A nanobody against sulfur reduction protein DsrE

The target is the sulfur reduction protein DsrE from Desulfovibrionaceae, or possibly one domain of it.

Target sequence: MNYDLCLHIDSKEPAILKLVLMNAANYIKALPGERFQLVVVANGPSAVQFHKSNEEFRAIAAPLQEQGLRIAICANALANSNMTRDDIWPGCDVVPAGLVEIVRLQREGFAYIKP

Starting nanobody (VHH) sequence: QVQLVESGGGLVQAGGSLRLSCAASGLTYSTGVMAWFRRAPGKEREFVAAISRLSGKTYYADSVKGRFTISRDHAKNTVSLQMNSLRPEDTAVYYCAAAYRGTKDLDLFEPLVNYWGQGTRVTVSA

Computed backbone of the complex, before any changes:
Amino acid sequence: MNYDLCLHIDSKEPAILKLVLMNAANYIKALPGERFQLVVVANGPSAVQFHKSNEEFRAIAAPLQEQGLRIAICANALANSNMTRDDIWPGCDVVPAGLVEIVRLQREGFAYIKP
Amino acid sequence: QVQLVESGGGLVQAGGSLRLSCAASGLTYSTGVMAWFRRAPGKEREFVAAISRLSGKTYYADSVKGRFTISRDHAKNTVSLQMNSLRPEDTAVYYCAAAYRGTKDLDLFEPLVNYWGQGTRVTVSA
Repeated sequence: MNYDLCLHIDSKEPAILKLVLMNAANYIKALPGERFQLVVVANGPSAVQFHKSNEEFRAIAAPLQEQGLRIAICANALANSNMTRDDIWPGCDVVPAGLVEIVRLQREGFAYIKP
Repeated sequence: QVQLVESGGGLVQAGGSLRLSCAASGLTYSTGVMAWFRRAPGKEREFVAAISRLSGKTYYADSVKGRFTISRDHAKNTVSLQMNSLRPEDTAVYYCAAAYRGTKDLDLFEPLVNYWGQGTRVTVSA
């Protein structure tokens, strides 16, 4: 079964990011030994939450990134928040447009969930 | 499209050294681990070493600990295997591998590999 999953966040609310990261953690835990990609795509106001100064959520995300959680942040969202790739957590991808990335992932067979 | 290309294989005398390199292209951070495996003639492929792409933490098979060193170069998206104190039993085709995630039980790691290189031959003469 293909378990490739795209999780989408566009909210600046910390509770939503915590939910997304908890969902990612539970998904990995539920699928031991399965080969799948797990991607969080962040666009809109959510970009501010990935600022490297957000130490609490960096600490939550780091072990998930170690386990192959990809975080893909929309370049337009960063620009609208006056941020560059130097301002975000290590190990994040910056994509030209978040919605285009989501369409591409779905065409590749990813499931899509916006928590 | 992910591609893994090994280089650095060759013939070396026992006690010698070789450095293998793996150039990776097309990887995203969905791929969290890179590794080396090897297959000796007539044997099953076996794990050699792995490295986390993000943290740089390393893992080694017992048979190579203290002799082989895996390392990474973030800027060039390459992974290297420095092989010192080579023995005839290290003779094998060495494969670069990449996986979305690893496992603490190294015996269970090979089924998790998503991408394989073509292999590079290492021959260690007595």

The site takes in the target's loop and strand from G33 to Q37, the helix end at Q65 to Q67, and the surface around R70 and G91. Numbering is sequential along each chain, with no antibody scheme, and residues belong to the binder unless marked as the target's. Every structure and binding change here is a computational prediction, not an observation. Each step starts from the parent sequence, meaning the best design so far.

Step 1 makes Y29→N, S55→N, Y100→H and R101→E. Y29 in CDR1 lies against target G91 and C92, and S55 in CDR2 hydrogen-bonds to target E66. In CDR3, Y100 lies along target R35 to Q37, bonding to that glutamine, while R101 hydrogen-bonds to the backbone of target F36 and Q67. In terms of predicted binding, the set is a long way backward from the parent sequence. The variant cannot be placed reliably. Glutamate cannot donate hydrogen bonds to backbone carbonyls as arginine does, which is one plausible cause.

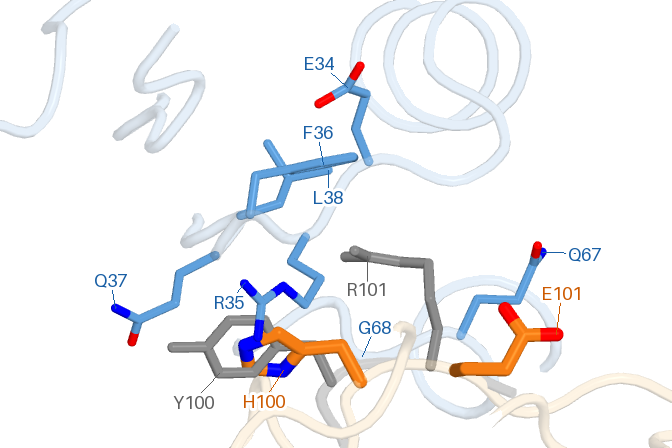
R101→E and Y100→H are laid onto the parent pose near target R35, F36, Q37 and Q67, with old side chains gray, new ones orange and target residues blue. Dashes in these pictures mark polar contacts in a single prediction; the text goes by what most predictions agree on, which may be fewer bonds.

Step 2 makes Y100→K and R101→K, replacing the CDR3 pair that meets target F36. The modelled effect on binding, judged against the parent sequence, is a large reduction. No dependable pose emerges. Positive charge alone seems insufficient here, since lysine has neither tyrosine's ring nor arginine's flat, branched hydrogen-bonding group.

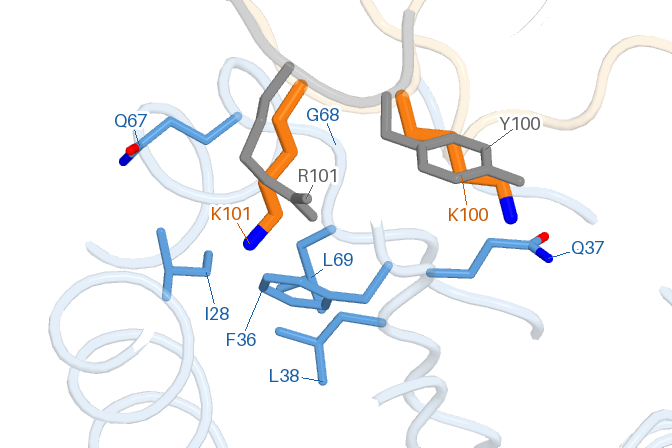
R101→K and Y100→K are overlaid on the parent pose beside target F36, Q37 and Q67.

Step 3 makes Y29→H, Y100→F, R101→G and V113→I. The tyrosines and arginine have their starting contacts, and V113 hydrogen-bonds through its backbone to target R35. With these substitutions, the binder is predicted to hold the target far more loosely. Its position is unresolved. Isoleucine could in principle keep a backbone bond, so losing the arginine side chain or the tyrosine hydroxyls seems the likelier cost.

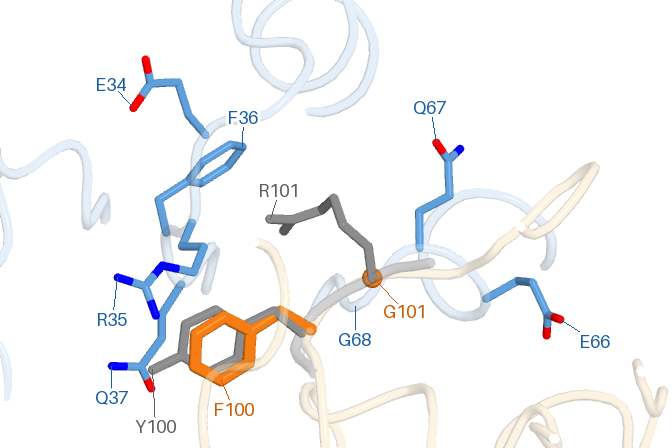
Y100→F and R101→G appear on the parent pose with target R35, F36, Q37 and Q67.

Step 4 makes T28→A and R101→E. T28 rests against target R70, and R101 spans target F36 and Q67. Carrying both substitutions, the design is expected to be a much weaker binder than the parent sequence. It finds no convincing placement even with Y100 intact. Suspicion falls on a negative charge facing backbone oxygens, although T28→A may contribute.

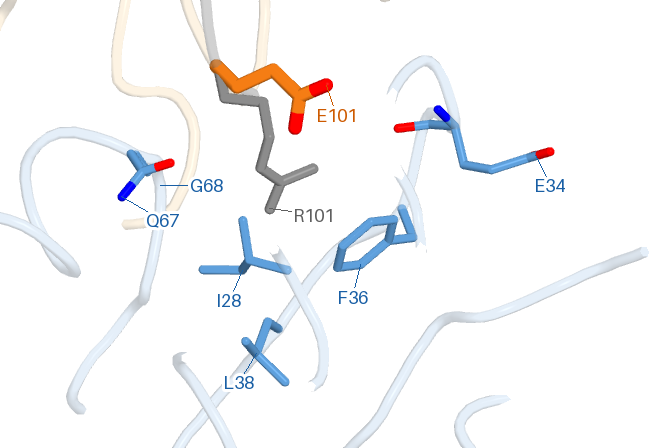
R101→E is set onto the parent pose among target E34, F36 and Q67.

Step 5 makes Y29→K and Y100→T, replacing the rings beside target G91 and C92 and along target R35 to Q37. The computed verdict on binding is much worse. No new contacts can be assigned. R101 is still present, so at least one tyrosine appears to matter in its own right, perhaps for its broad packing surface.

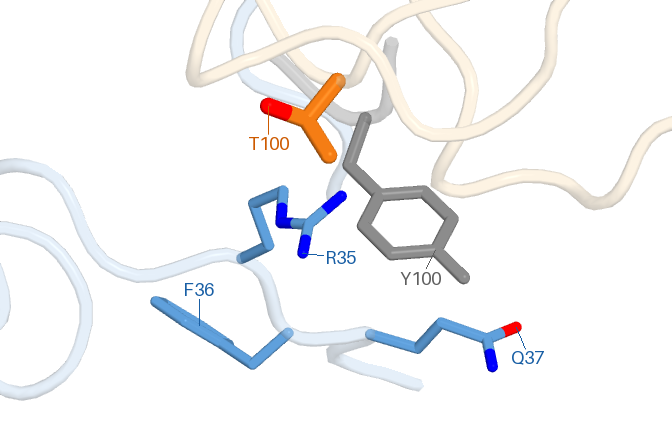
Y100→T is shown on the parent pose against target R35, F36 and Q37.

Step 6 makes S52→A, L54→Y and P111→R. S52 hydrogen-bonds to target E66, L54 leans on target Q65, and P111 only grazes target R35. The predicted effect on the binder's hold is a tighter one, and this variant becomes the parent sequence.

The pose shifts. Y54 lies across target G68, L69 and R70, while A52, S55 and K57 sit against target E66. Y29 moves from target G91 and C92 to target R70, which T28 releases, and R111 stays peripheral. The larger ring at 54 may help seat CDR2, but the three substitutions are not separated.

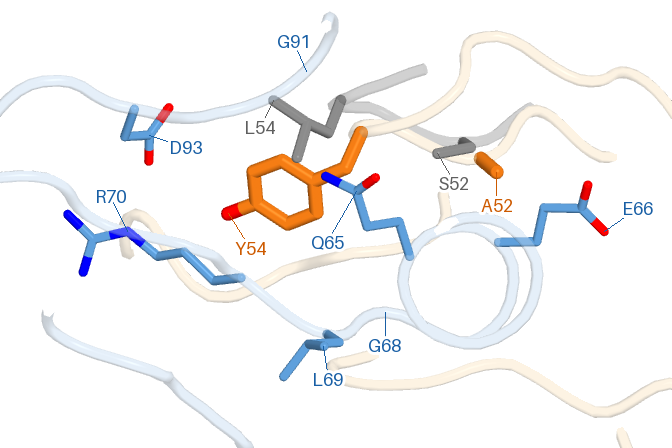
L54→Y and S52→A are shown near target E66, G68, L69 and R70, with the old binder laid onto the new pose.

Step 7 makes T28→P, V33→D, Y54→R and R101→Q. T28 now has no stable contact, V33 skims target E66, and Y54 covers target G68 to R70. In the shifted pose, R101 bonds to the backbone of target L31 and E34 and still rests on target F36. For modelled binding, this is a major retreat from the parent sequence. The placement is uncertain. Besides shortening residue 101, the set may bring like charges together, D33 by target E66 and R54 by target R70.

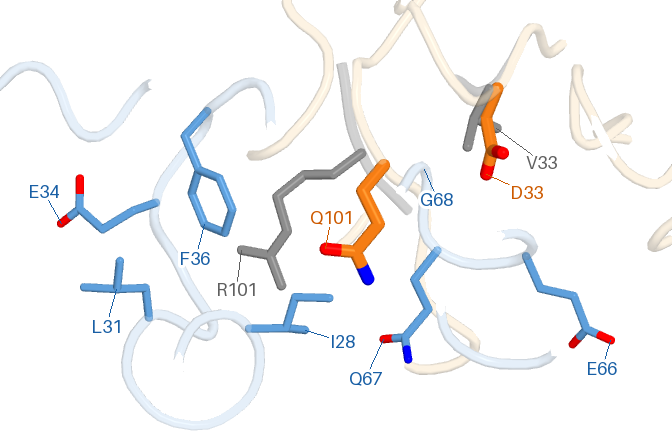
R101→Q and V33→D are overlaid on the parent pose near target L31, E34, F36 and E66.

Step 8 makes T28→S, at a position without a lasting contact, and R101→L, at the arginine bonded to target L31 and E34. Against the parent sequence, the predicted effect is a steep reduction in binding. No trustworthy complex results. Because the change at 28 is mild, this points strongly to R101: leucine might pack against target F36, but its side chain cannot form hydrogen bonds.

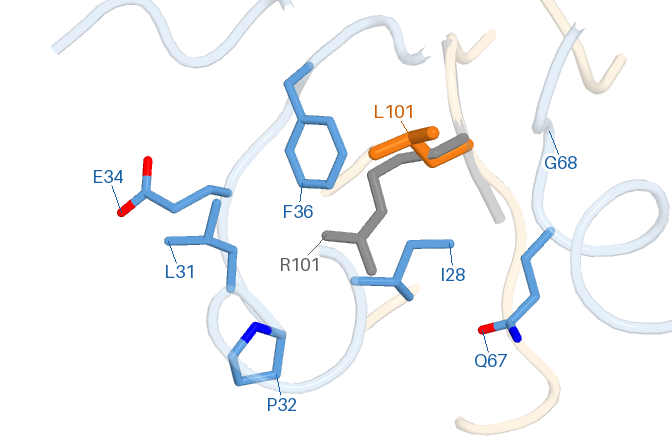
R101→L sits on the parent pose beside target L31, E34 and F36.

Step 9 makes S55→H, R101→D and K104→N. S55 touches target E66, R101 holds the target loop's backbone, and K104 brushes target Q67. On this binder, the set is computed to make binding far looser. There is no settled pose to inspect. Aspartate is short and negative, probably a poor partner for the carbonyls that arginine reaches, though the other substitutions may add to the loss.

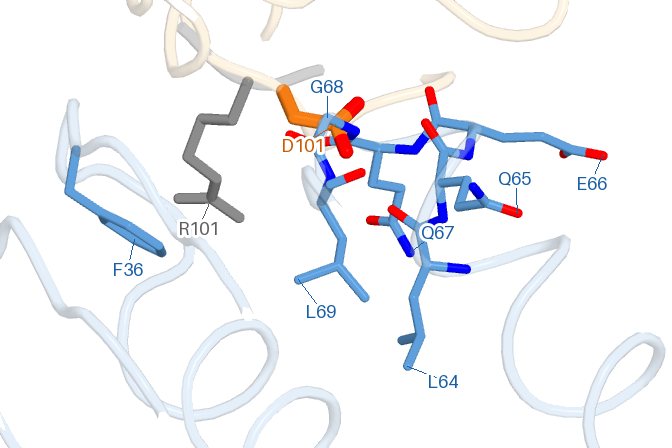
R101→D is placed on the parent pose with target F36, E66 and Q67.

Step 10 makes S30→Y, Y54→R, L108→I and R111→Y. S30 sits against target Q37, and Y54 against target G68 to R70. L108 lightly touches target P32 and G33, as R111 does target R35. Carrying these, the design is expected to bind much more weakly than the parent sequence. Its contacts cannot be read reliably. Crowding at 30 and repulsion between R54 and target R70 are both possible.

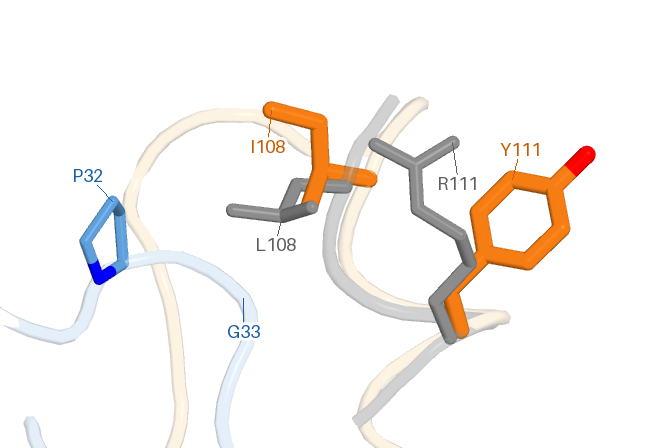
L108→I and R111→Y are laid onto the parent pose, with target P32 and G33 drawn.

Step 11 makes S30→L, Y54→L, K57→S and G102→F. S30 meets target Q37, Y54 covers target G68 to R70, K57 forms a salt bridge with target E66, and G102 shares a backbone hydrogen bond with target Q67. The predicted binding verdict is improved, and all four substitutions pass into the parent sequence.

L30 has no steady partner, L54 contacts target Q65 and G91, S57 hardly reaches target E66, and F102 keeps the backbone bond. S55 trades packing for a hydrogen bond with target E66, and R101 adds one to the backbone of target I28. A52 loses its packing with target E66, as does Y100 with target F36. These mixed changes do not clearly explain the gain.

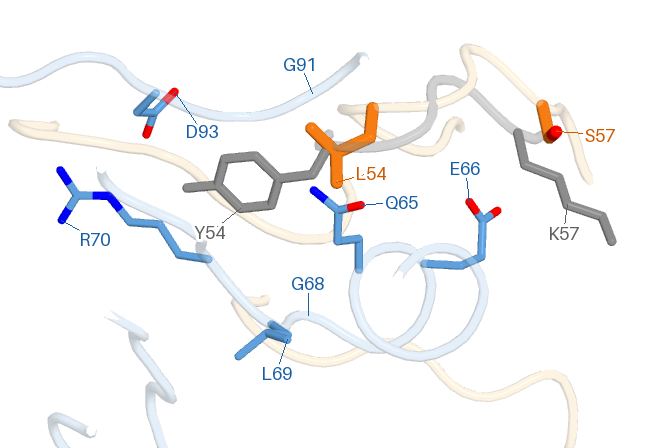
Y54→L and K57→S are shown with target Q65, E66, R70 and G91.

Step 12 makes L30→S and L54→Y, reversing two of those substitutions. L30 is making no consistent contact, and L54 lies by target Q65 and G91. The modelled hold on the target becomes tighter, and this is the new parent sequence.

S30 touches and hydrogen-bonds to target Q37, and Y54 spreads over target Q65, E66 and G91. Y29 gains packing with target V39 and target E101, plus a hydrogen bond to the latter, while F102 loses its backbone bond. A small polar residue at 30 and a broad ring at 54 seem to fit better together than the leucines. The design differs from that of step 6 only by K57→S and G102→F, which suggests that this pair also helps.

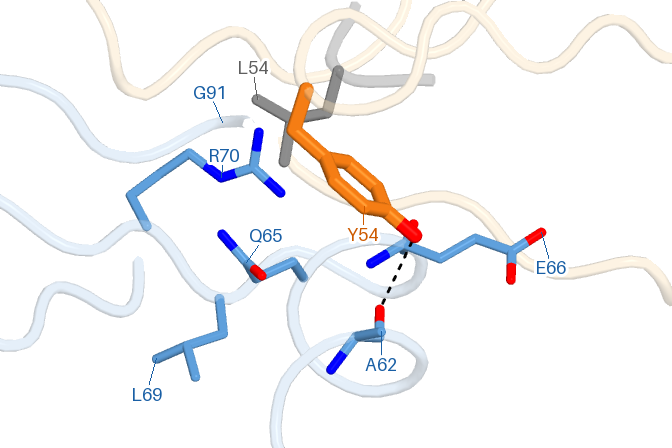
L54→Y is shown among target Q65, E66, R70 and G91.

Step 13 makes Y29→E and R111→Y. Y29 nestles among target V39, R70, D93 and E101, hydrogen-bonding to that glutamate, and R111 is at the fringe of target R35. In predicted binding, the pair falls far behind the parent sequence. No reliable arrangement is found. The likelier cause is E29, which removes the ring and brings a negative charge toward acidic target residues.

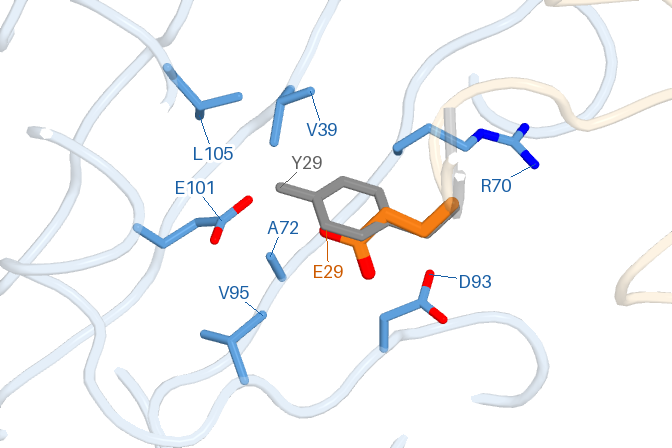
Y29→E is overlaid on the parent pose among target V39, R70, D93 and E101.

Step 14 makes Y54→L, Y100→W and N114→D. Y54 covers target Q65, E66 and G91, Y100 lies against target F36 and Q37, and N114 just reaches target R35. The computed effect, judged against the parent sequence, is a reduction in binding. L54 gives up target E66, W100 gives up target F36, and D114 remains marginal. S30 swaps target Q37 for a bond to target D93, and Y29 loses its packing with target E101. Poorer packing across several loops may account for the decline.

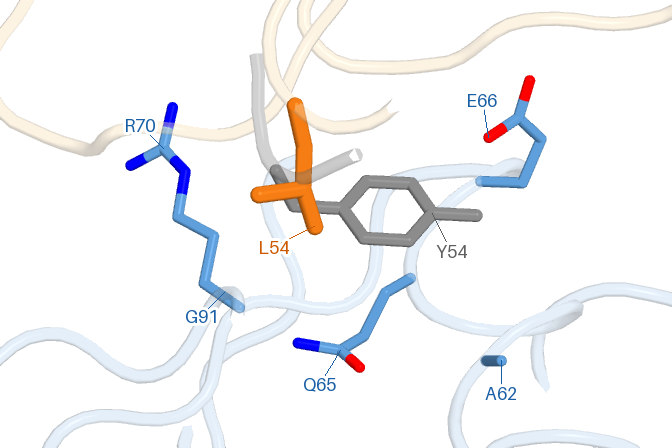
Y54→L is shown beside target Q65, E66 and G91.

Step 15 makes S30→F and R101→A. S30 bonds to target Q37, and R101 to the backbone of target I28, L31 and E34. This binder is predicted to attach far more loosely, and its pose is left undetermined. Neither new side chain can supply those hydrogen bonds, and the phenylalanine may also be too bulky.

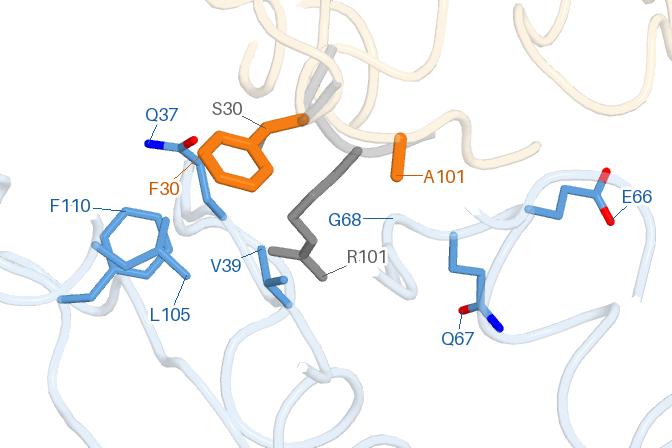
R101→A and S30→F appear on the parent pose with target Q37, V39 and Q67.

Step 16 makes Y59→E, Y100→K and L112→R. Y59 in CDR2 hydrogen-bonds to target E66, Y100 meets target F36 and Q37, and L112 lines target G33 to R35. With these substitutions, the design is modelled as a much weaker binder than the parent sequence. No credible pose is available. Charge repulsion is a reasonable guess, with E59 near target E66 and both new positive side chains near target R35.

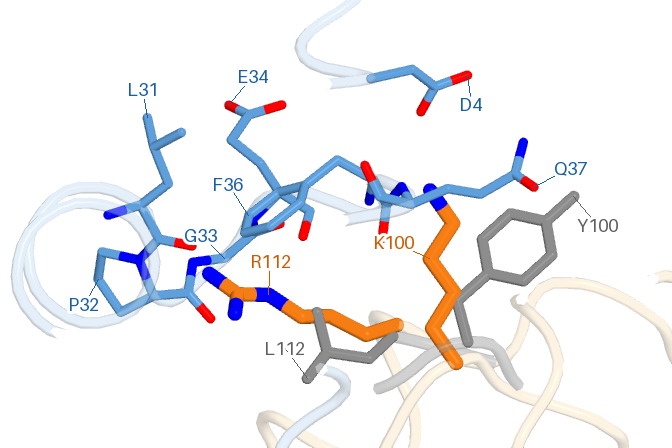
Y100→K and L112→R are set onto the parent pose near target G33, E34, F36 and Q37.

Step 17 makes Y54→L and Y59→F. Y54 lies over target Q65, E66 and G91, and Y59 bonds to that same glutamate. The predicted hold on the target is far looser. L54 retains only target G91, and F59 touches target E66 without a hydrogen bond. Y29 loses target V39 and D93 and its bond to target E101. F102 regains its backbone bond to target Q67 and N114 settles against target R35, apparently without compensating. Y54→L accompanies a smaller loss in step 14, which suggests that the Y59 hydroxyl matters, though no variant isolates it.

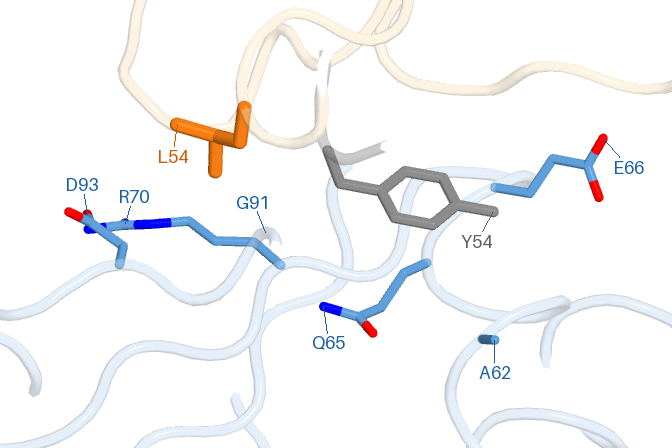
Y54→L is shown with target Q65, E66, G91 and D93.

The best design is the one from step 12, predicted to bind far better than the start and with a confidently modelled interface. It carries S52→A, L54→Y, K57→S, G102→F and P111→R.

Final sequence: QVQLVESGGGLVQAGGSLRLSCAASGLTYSTGVMAWFRRAPGKEREFVAAIARYSGSTYYADSVKGRFTISRDHAKNTVSLQMNSLRPEDTAVYYCAAAYRFTKDLDLFERLVNYWGQGTRVTVSA

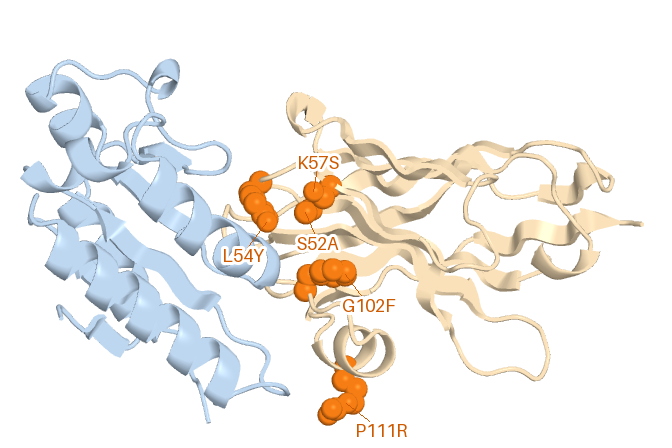
The whole final complex shows the target in pale blue and the binder in pale orange, with side chains that differ from the start as orange spheres.

In CDR3, the predictions favor arginine at 101, donating hydrogen bonds to the backbone of target I28, L31 and E34 while resting on target F36. Every variant that replaces it fares far worse, though always with other substitutions alongside. They also favor tyrosine at 100 against target F36 and Q37. L108 and L112 supply nonpolar packing along target P32 to R35, and the V113 backbone bonds to target R35.

In CDR1, the predictions favor tyrosine at 29, packing by target V39 and bonding to target E101, and a small polar serine at 30 for target Q37. In CDR2, they favor a tyrosine ring at 54 over target Q65, E66 and G91, and a tyrosine hydroxyl at 59 for target E66. R53, never varied, forms a salt bridge with target D93 but sits close to the like charge of target R70. S57 and F102 are favored as a pair, for reasons the contacts leave open. The changes to avoid, as far as combined substitutions can show, are replacing R101, adding bulk at 30, and putting charged side chains where the interface tyrosines or L112 lie.